Target, the UPF0102 protein PTH_1707 from Pelotomaculum thermopropionicum: MADARKLLGRMGEEAAARYLEKKGCRILSRNHCCRLGELDLVVSDGDVLVFVEVRARTGEEYGLAQESITGRKKSRLRLLAWQYLKEKGKTGSMCRFDVIAVLFDREGRVKRLEHFENAF

Starting binder, an antibody Fv: VH: QVQLVQSGAEVKKPGSSVKVSCKASGGSSDYIDISWVRQAPGQGLEYLGWINTYNGDTKYNEKFKGRVTITADKSTSTAYMELSSLRSEDTAVYYCARDDVSYGNWSDFAYWGQGTMVTVSS VL: DVVMTQSPLSLPVTLGQPASISCRSSQSLLTSYGRTYLYWFQQRPGQSPRRLIYKVSNLDSGVPDRFSGSGSGTDFTLKISRVEAEDVGVYYCMQSTRHPFTFGQGTKLEIK

In silico complex, binder last:
């Protein structure tokens, strides 16, 4: 059960990374970890740094892939983003937070991918 | 399984436009990227651009700046490539190709259409 | 743009013998997240291209196992362990790590 959820998360991040790269974003970091937690993807979209939260779901759980992010998680992600900006010397950069929701079918194919820019 | 069927051959005059269609069938994914590639007689393959038929996202090879327009009709799973201001150098077979997306294991150009010959002559 | 250079451009081979085609890229094709979007296509005379190998070394369904792909970074190879008559055609490498997507010049495989 835990291994299956980790695999699903990795599949979702892989799909999201490729999607963003094909749109012309540059993938700067995947699974950036620090003491405060983990950033799923950090990309550049031109001059804008984009912090991307990836949500992966399977089967017929439509709607669940669109779950809102809690206020607590938003605050945590903003702290992680600030830490990243400091580490990279990019505190003056324009940034935004996006969500990518990936729905996989039972055969593990991407059935749907939704990109929510400026999600919070 | 997955099949891409393109519109028929065309003969065009310089300065005109051509619009080639590519209808995708088979498969179950709503998320479909269609790429366009051409091949001049006796020459290699040249990438033009891609479209996602679900959300309409596009990207173009800058070499064709302003002359190529890629569109889609998701209700019919059909992509279109229009090339304007045609020149004799645009004489080529035009192909569409579709990605495969499995287990987040995205791979490009998995399925190809039969090709559409476009001849530009005065 | 990433330049893809194939070698040789013409490859005459005796039936039953091995064949090897080199593809080099002007930039590394490795993404920051560990994937390499390098592909091999076969185009038989008068036909559309057919994908043989995806992401360096993965054999597509229905492709004979005498075909194999290898390489990393900027240097990649397609091998045919024993060439058959049906293998005649032009072989292309292609990268989609960076936009625009670019193809090699092609290698024409012929039977001696």
């Amino acid at each position: 059960m835990a291994d299956a959820r980790k695999l699903l998360g990795r599949m979702g991040e892989e799909a999201a990374a490729r999607y963003l790269e094909k749109k012309g974003c540059r993938i700067l970091s995947r699974n950036h970890c620090c003491r405060l937690g983990e950033l799923d993807l950090v990309v550049s979209d031109g001059d804008v740094l984009v912090f991307v939260e990836v949500r992966a779901r399977t089967g017929e759980e439509y709607g669940l892939a669109q779950e809102s992010i809690t206020g607590r998680k938003k605050s945590r992600l903003r702290l992680l983003a600030w830490q990243y900006l400091k580490e990279k010397g990019k505190t003056g950069s324009m940034c935004r937070f996006d969500v990518i929701a990936v729905l996989f079918d039972r055969e593990g194919r991407v059935k749907r991918l939704e990109h929510f820019e400026n999600a919070f | 399984q997955v099949q891409l069927v393109q519109s028929g051959a065309e003969v065009k005059k310089p300065g005109s436009s051509v619009k080639v269609s590519c209808k995708a069938s088979g498969g179950s994914s709503d998320y479909i990227d269609i790429s366009w590639v051409r091949q001049a007689p006796g020459q290699g393959l040249e990438y033009l651009g891609w479209i996602n038929t679900y959300n309409g996202d596009t990207k173009y090879n800058e070499k064709f700046k302003g002359r190529v327009t890629i569109t889609a009709d998701k209700s019919t799973s059909t992509a279109y490539m229009e090339l304007s201001s045609l020149r004799s150098e645009d004489t080529a077979v035009y192909y569409c190709a579709r990605d495969d997306v499995s287990y987040g294991n995205w791979s490009d150009f998995a399925y190809w259409g039969q090709g559409t010959m476009v001849t530009v002559s005065s | 743009d990433v330049v893809m250079t194939q070698s040789p451009l013409s490859l005459p081979v005796t039936l039953g013998q091995p064949a090897s085609i080199s593809c080099r890229s002007s930039q590394s094709l490795l993404t920051s997240y560990g994937r390499t979007y390098l592909y091999w296509f076969q185009q038989r005379p008068g036909q559309s291209p057919r994908r043989l190998i995806y992401k360096v070394s993965n054999l597509d369904s229905g492709v004979p196992d005498r075909f194999s792909g290898s390489g990393s970074g900027t240097d990649f190879t397609l091998k045919i362990s024993r060439v058959e008559a049906e293998d005649v055609g032009v072989y292309y490498c292609m990268q989609s790590t960076r936009h625009p997507f670019t193809f090699g010049q092609g290698t024409k495989l012929e039977i001696k």

The site comprised a helical face, from Met11 to Lys23, and nearby strands and loops around Ile27 and from Phe104 to Glu114. Target residues carry no prefix, whereas H: and L: mark the binder's heavy and light chains, each numbered sequentially. Initially, H:Asp33, H:Asp99 and H:Asp108 converged on Lys22, H:Trp106 lay against the helix, and the first and third heavy-chain loops hydrogen-bonded to the backbone around Val110. All structures were predicted, and every binding outcome was computed from them rather than measured.

## Design 1: H:106

Phenylalanine was put in place of H:Trp106, which rested against Arg18, Tyr19 and Lys22. The binder bearing this mutation was predicted to hold the target about as well as the starting design, which was retained. Phenylalanine contacted Ala15 and Arg18, suggesting that a smaller ring could serve here.

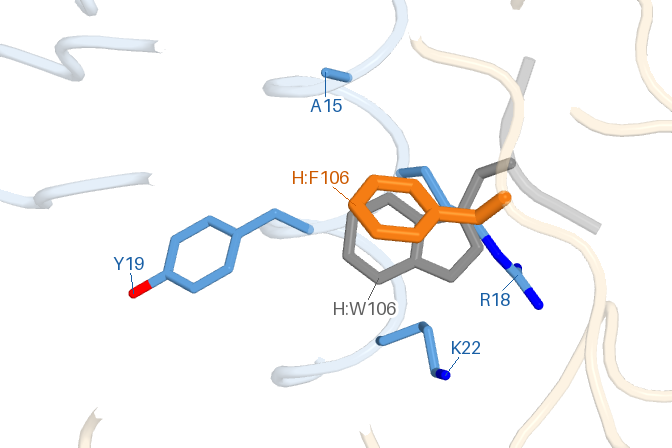
Phenylalanine (orange) in place of H:Trp106 (gray), with target residues Ala15, Arg18, Tyr19 and Lys22 in blue. In every panel, a dashed line is a polar contact in that particular model; some don't hold up in repeat predictions, and the text doesn't count them.

## Design 2: H:103, H:104, H:108

Histidine stood in place of H:Tyr103, lysine in place of H:Gly104 and tryptophan in place of H:Asp108. The tyrosine had contacted Met11, Glu107 and Gly108, the glycine had grazed the target, and the aspartate had formed salt bridges with Arg18 and Lys22. As for predicted binding, it was far looser. No reliable pose emerged, although replacing an acid with a bulky ring between two positive charges was a plausible cause.

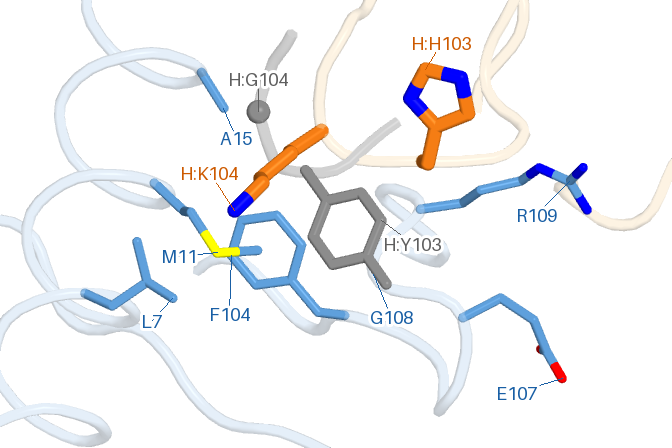
H:His103 and H:Lys104 overlaid on the earlier pose, near Met11, Glu107 and Gly108.

## Design 3: H:108, L:37

This design had glutamine in place of the salt-bridging H:Asp108 and tryptophan in place of L:Tyr37, which lay against Arg18. The model indicated a much weaker interface and could not place the binder with confidence. Lost charge or added bulk beside Arg18 may have been responsible.

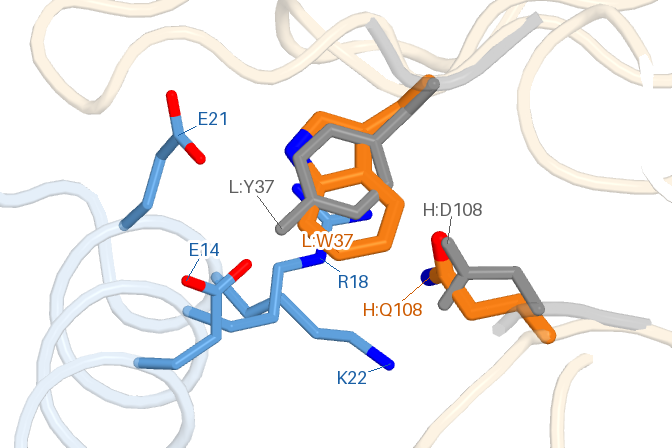
H:Gln108 and L:Trp37 overlaid on the earlier pose, near Arg18, Glu21 and Lys22.

## Design 4: H:104, L:96

Valine was introduced in place of H:Gly104, which skimmed the helix, and leucine in place of L:Ser96, which hydrogen-bonded to Arg18 through both backbone and side chain. Following these mutations, the target was expected to be bound less well. Valine found no steady partner, leucine kept only the backbone bond, and heavy-chain links to Glu107, Arg112 and Glu114 were lost. Either larger side chain may have shifted the fit.

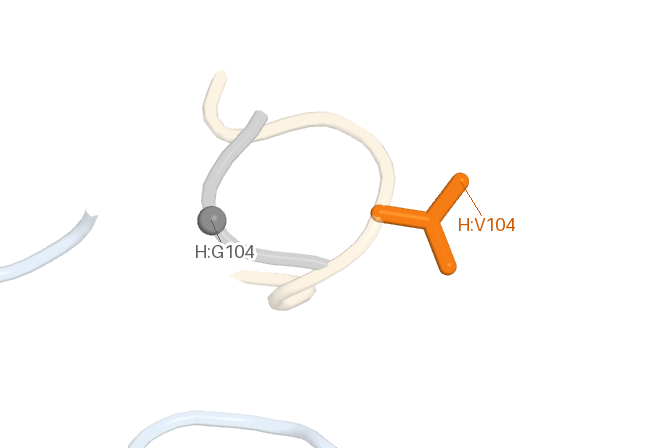
Valine in place of H:Gly104, with the old binder overlaid on the new pose.

## Design 5: H:106

The next case was tyrosine in place of H:Trp106, the ring covering Arg18, Tyr19 and Lys22. Predicted affinity was essentially neither raised nor lowered, and the mutation was not kept. Tyrosine lay against Arg18 and Lys22 and hydrogen-bonded to the latter, perhaps offsetting the loss of H:Asp30's bonds to Lys111 and Arg112.

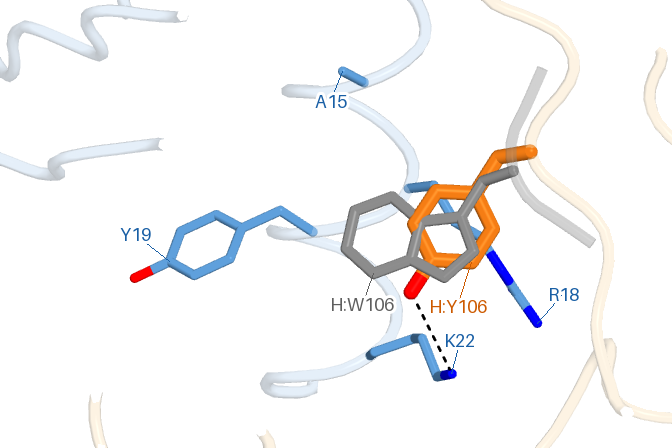
Tyrosine in place of H:Trp106, beside Arg18, Tyr19 and Lys22.

## Design 6: H:57, H:103, H:106

Isoleucine went in place of H:Asp57, the salt-bridge partner of Lys23; methionine in place of H:Tyr103, which touched Met11, Glu107 and Gly108; and aspartate in place of H:Trp106 on the helix. The resulting binder was predicted to adhere less well than the starting design. Isoleucine contacted Tyr19 and Lys23, but methionine only brushed Gly108, and aspartate scarcely reached Arg18. Losing two aromatic surfaces probably contributed.

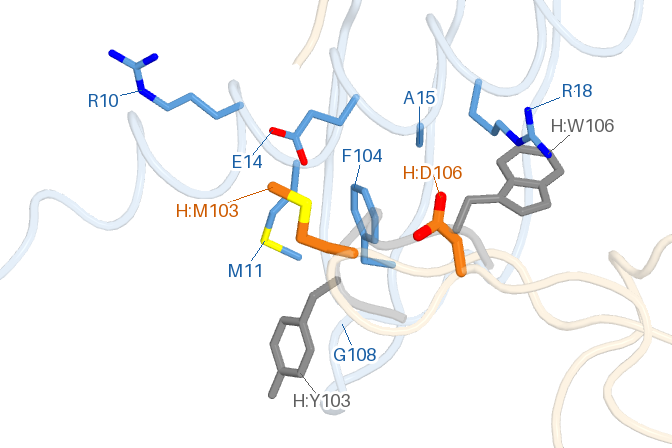
H:Met103 and H:Asp106, with Met11, Arg18 and Gly108.

## Design 7: H:50, L:32, L:37

The mutations were glutamine in place of H:Trp50, isoleucine in place of L:Ser32 and lysine in place of L:Tyr37. The old residues had contacted Lys22, the Ile27 backbone and Arg18, respectively. For this combination, computed binding was far looser, with no dependable pose. Two rings and the serine hydroxyl were gone, and the new lysine may have repelled Arg18.

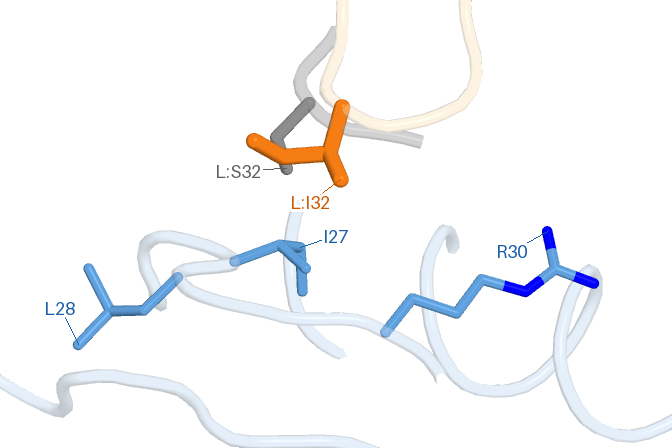
Isoleucine in place of L:Ser32, overlaid on the earlier pose near Ile27, Leu28 and Arg30.

## Design 8: L:31, L:33, L:37

Arginine stood in place of L:Thr31, which grazed Glu21, and glutamine in place of L:Tyr37, beside Arg18. Phenylalanine stood in place of L:Tyr33, which hydrogen-bonded to Glu21 and also covered Ala17, Ile27 and Arg30. According to the model, the interface was greatly weakened, so the starting design remained the best so far. No trustworthy pose was available to explain this. All three designs altering L:Tyr37 fared similarly, although none isolated it.

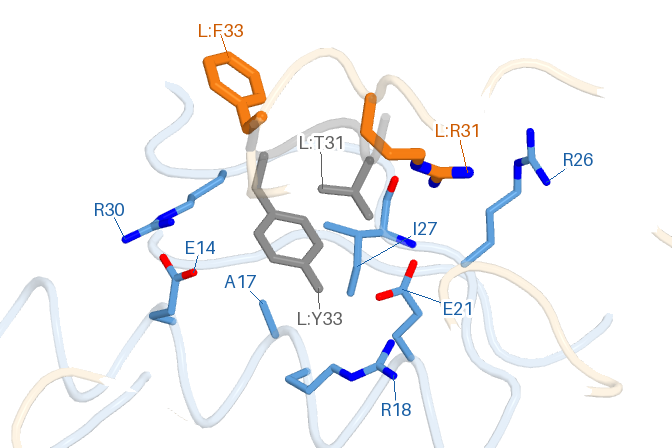
L:Arg31 and L:Phe33 overlaid on the earlier pose, near Glu21, Ile27 and Arg30.

## Design 9: H:108, L:96, L:101

Glutamate was put in place of H:Asp108, which bridged Arg18 and Lys22; glycine in place of L:Ser96, bonded to Arg18; and tyrosine in place of L:Phe101, which brushed Lys22. After these mutations, the target was expected to be bound better, and all three were carried forward. Glutamate kept both salt bridges, glycine kept the backbone bond, and tyrosine remained peripheral, while H:Tyr54 gained a hydrogen bond to Arg112. The longer acid may have reached its partners more easily, but no mutation could be credited individually.

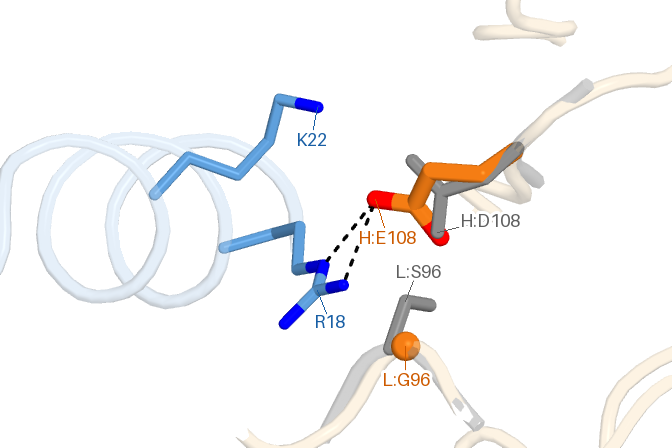
H:Glu108 and L:Gly96, with Arg18 and Lys22.

## Design 10: H:30, H:106

Serine was considered in place of H:Asp30, which bonded to the Lys111 backbone and paired with Arg112, alongside tyrosine in place of H:Trp106, now covering Ala15, Arg18, Tyr19 and Lys22. Relative to design 9, predicted affinity was sharply lowered. Serine held Lys111 but lost the salt bridge, tyrosine rested only on Arg18, and two backbone bonds to Val110 and Lys111 disappeared elsewhere. Because this tyrosine had been tolerated in design 5, the cost probably arose from the serine, the combination or the altered background.

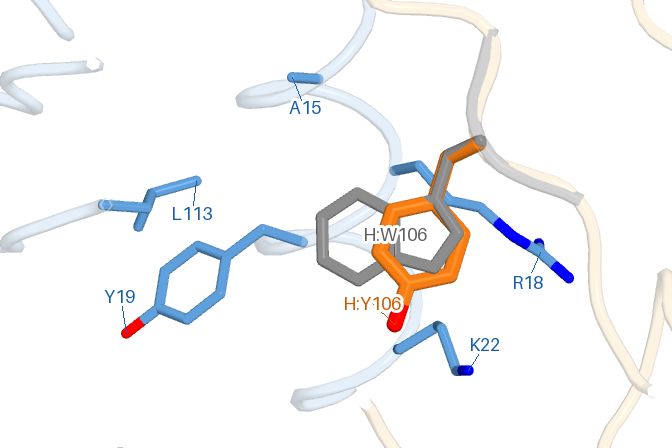
Tyrosine in place of H:Trp106, with Ala15, Arg18, Tyr19 and Lys22.

## Design 11: H:107, L:33

Threonine went in place of H:Ser107, which had no stable target contact, and serine in place of L:Tyr33, which by then touched Ala17, Ile27 and Arg30 without bonding to Glu21. The binder bearing both was predicted to stick better than design 9 and became the best design so far. Serine hydrogen-bonded to Glu21 and still touched Ile27, while threonine made no lasting contact. A small hydroxyl-bearing residue may have suited Glu21, though an indirect effect of threonine remained possible.

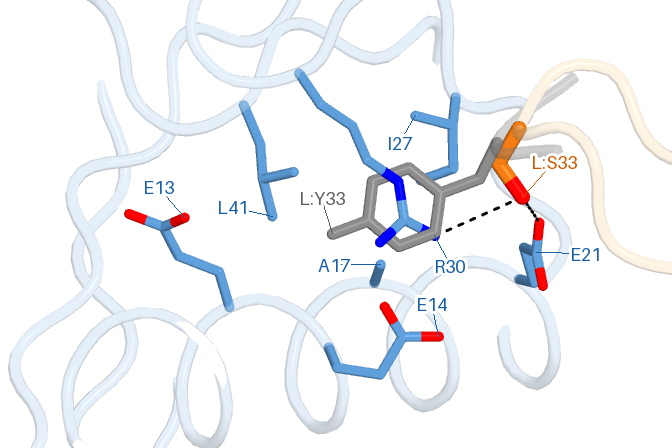
Serine in place of L:Tyr33, with Ala17, Glu21, Ile27 and Arg30.

## Design 12: H:101

The sole mutation was threonine in place of H:Val101, which lay against Val110 and shared a backbone-to-backbone hydrogen bond with it. With this change, modelled binding was tighter than for design 11, and the mutation was kept. Threonine preserved the packing and hydrogen-bonded to the Val110 backbone, although H:Tyr103 lost its bond to Glu107. Threonine resembles valine in shape, so the gain plausibly came from offering a hydroxyl to the loop without adding bulk.

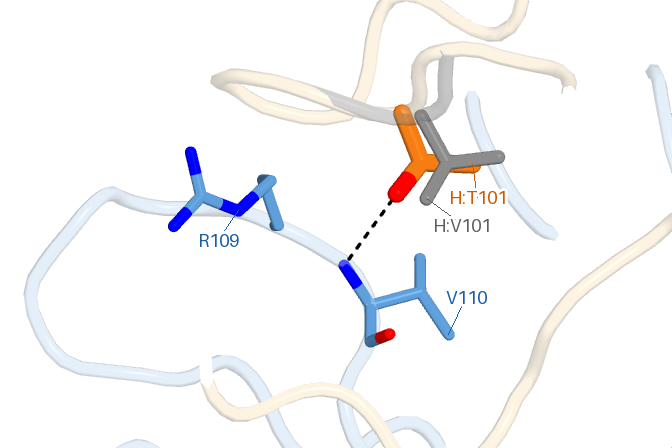
Threonine in place of H:Val101, beside Arg109 and Val110.

## Design 13: H:101, H:104

Leucine stood in place of H:Thr101, the partner of Val110, and tyrosine in place of H:Gly104, now backbone-bonded to Ala15. The model reported a weaker interface than in design 12. Leucine retained packing and a backbone bond with Val110, while tyrosine reached Met11 but lost the Ala15 bond. Removing either the hydroxyl or the flexible glycine could have accounted for this.

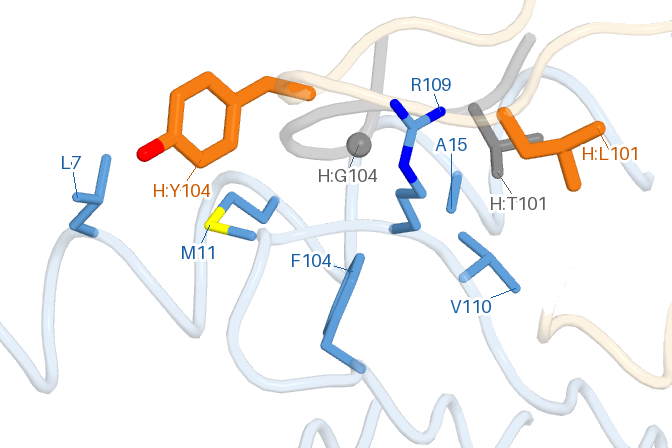
H:Leu101 and H:Tyr104, with Met11, Ala15 and Val110.

## Design 14: H:101, H:106, L:33

Leucine was again put in place of H:Thr101, beside Val110, with tyrosines in place of H:Trp106, on the helix, and L:Ser33, bonded to Glu21. Following these mutations, the target was expected to be bound far less well than by design 12. Leucine still touched Val110, but H:Tyr106 missed Ala15, and L:Tyr33 packed broadly without bonding to Glu21. L:Tyr37 also lost its Glu21 bond, suggesting that wider packing did not compensate for lost polar contacts.

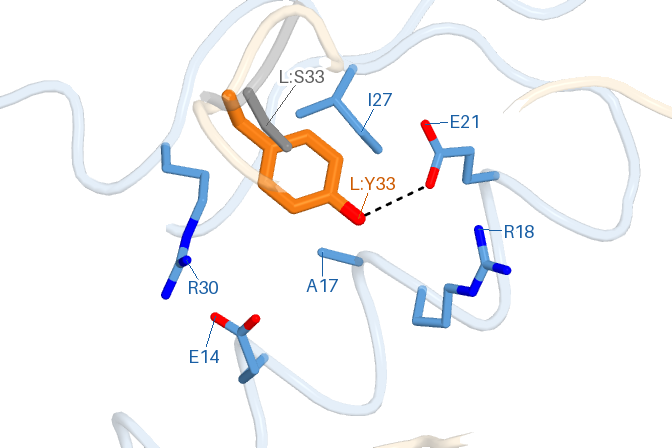
Tyrosine in place of L:Ser33, with Ala17, Glu21, Ile27 and Arg30.

## Design 15: H:33, L:101

Asparagine was considered in place of H:Asp33, a salt-bridge partner of Lys22, with phenylalanine in place of L:Tyr101, which lightly touched Arg18 and Lys22. Relative to the best design so far, predicted affinity was greatly lowered, and no reliable pose was found. Since the starting design had accommodated that phenylalanine, the lost charge was the likelier cause.

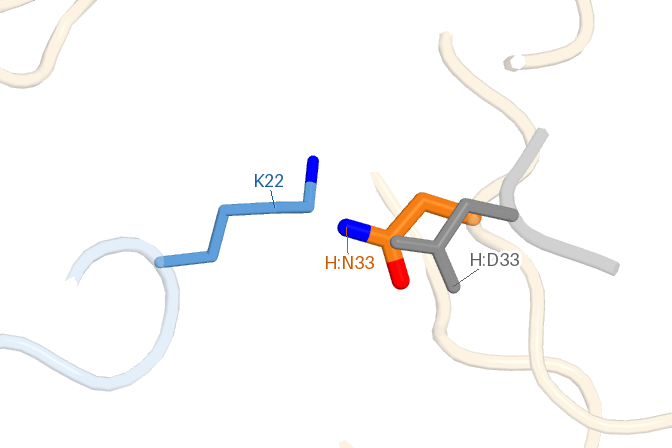
Asparagine in place of H:Asp33, overlaid on the earlier pose beside Lys22.

## The resulting binder

Design 12 was the best overall and was predicted to bind far better than the start. Its new residues were H:Thr101, H:Thr107, H:Glu108, L:Ser33, L:Gly96 and L:Tyr101.

Final sequence: VH: QVQLVQSGAEVKKPGSSVKVSCKASGGSSDYIDISWVRQAPGQGLEYLGWINTYNGDTKYNEKFKGRVTITADKSTSTAYMELSSLRSEDTAVYYCARDDTSYGNWTEFAYWGQGTMVTVSS VL: DVVMTQSPLSLPVTLGQPASISCRSSQSLLTSSGRTYLYWFQQRPGQSPRRLIYKVSNLDSGVPDRFSGSGSGTDFTLKISRVEAEDVGVYYCMQGTRHPYTFGQGTKLEIK

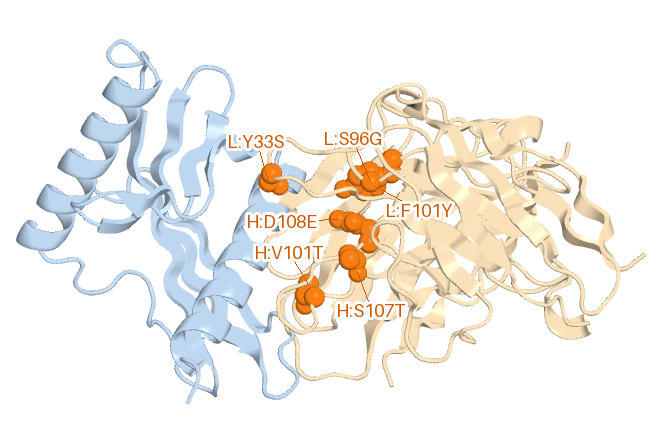
The final complex, with the target pale blue, the binder pale orange and the mutated side chains as orange spheres.

The predictions favored acids at H:33, H:99 and H:108 around Lys22, the last also reaching Arg18, with aromatic rings at H:50, H:106 and L:37 against these long basic side chains. At H:106, phenylalanine and tyrosine were tolerated singly in the starting design but brought no gain. Small hydroxyl-bearing residues suited the flanks: threonine at H:101 beside Val110, the only improvement isolated to one mutation, and probably serine at L:33 beside Glu21. H:Asp30 and H:Tyr103 held the segment from Gly108 to Arg112.

The predictions disfavored designs that removed the charge at H:30, H:33 or H:108, enlarged H:Gly104, put leucine at H:101, replaced H:Tyr103 or L:Tyr37, or lost the ring at H:50 or H:106. Each of these cautions rested on combined mutations, so the individual costs remained uncertain.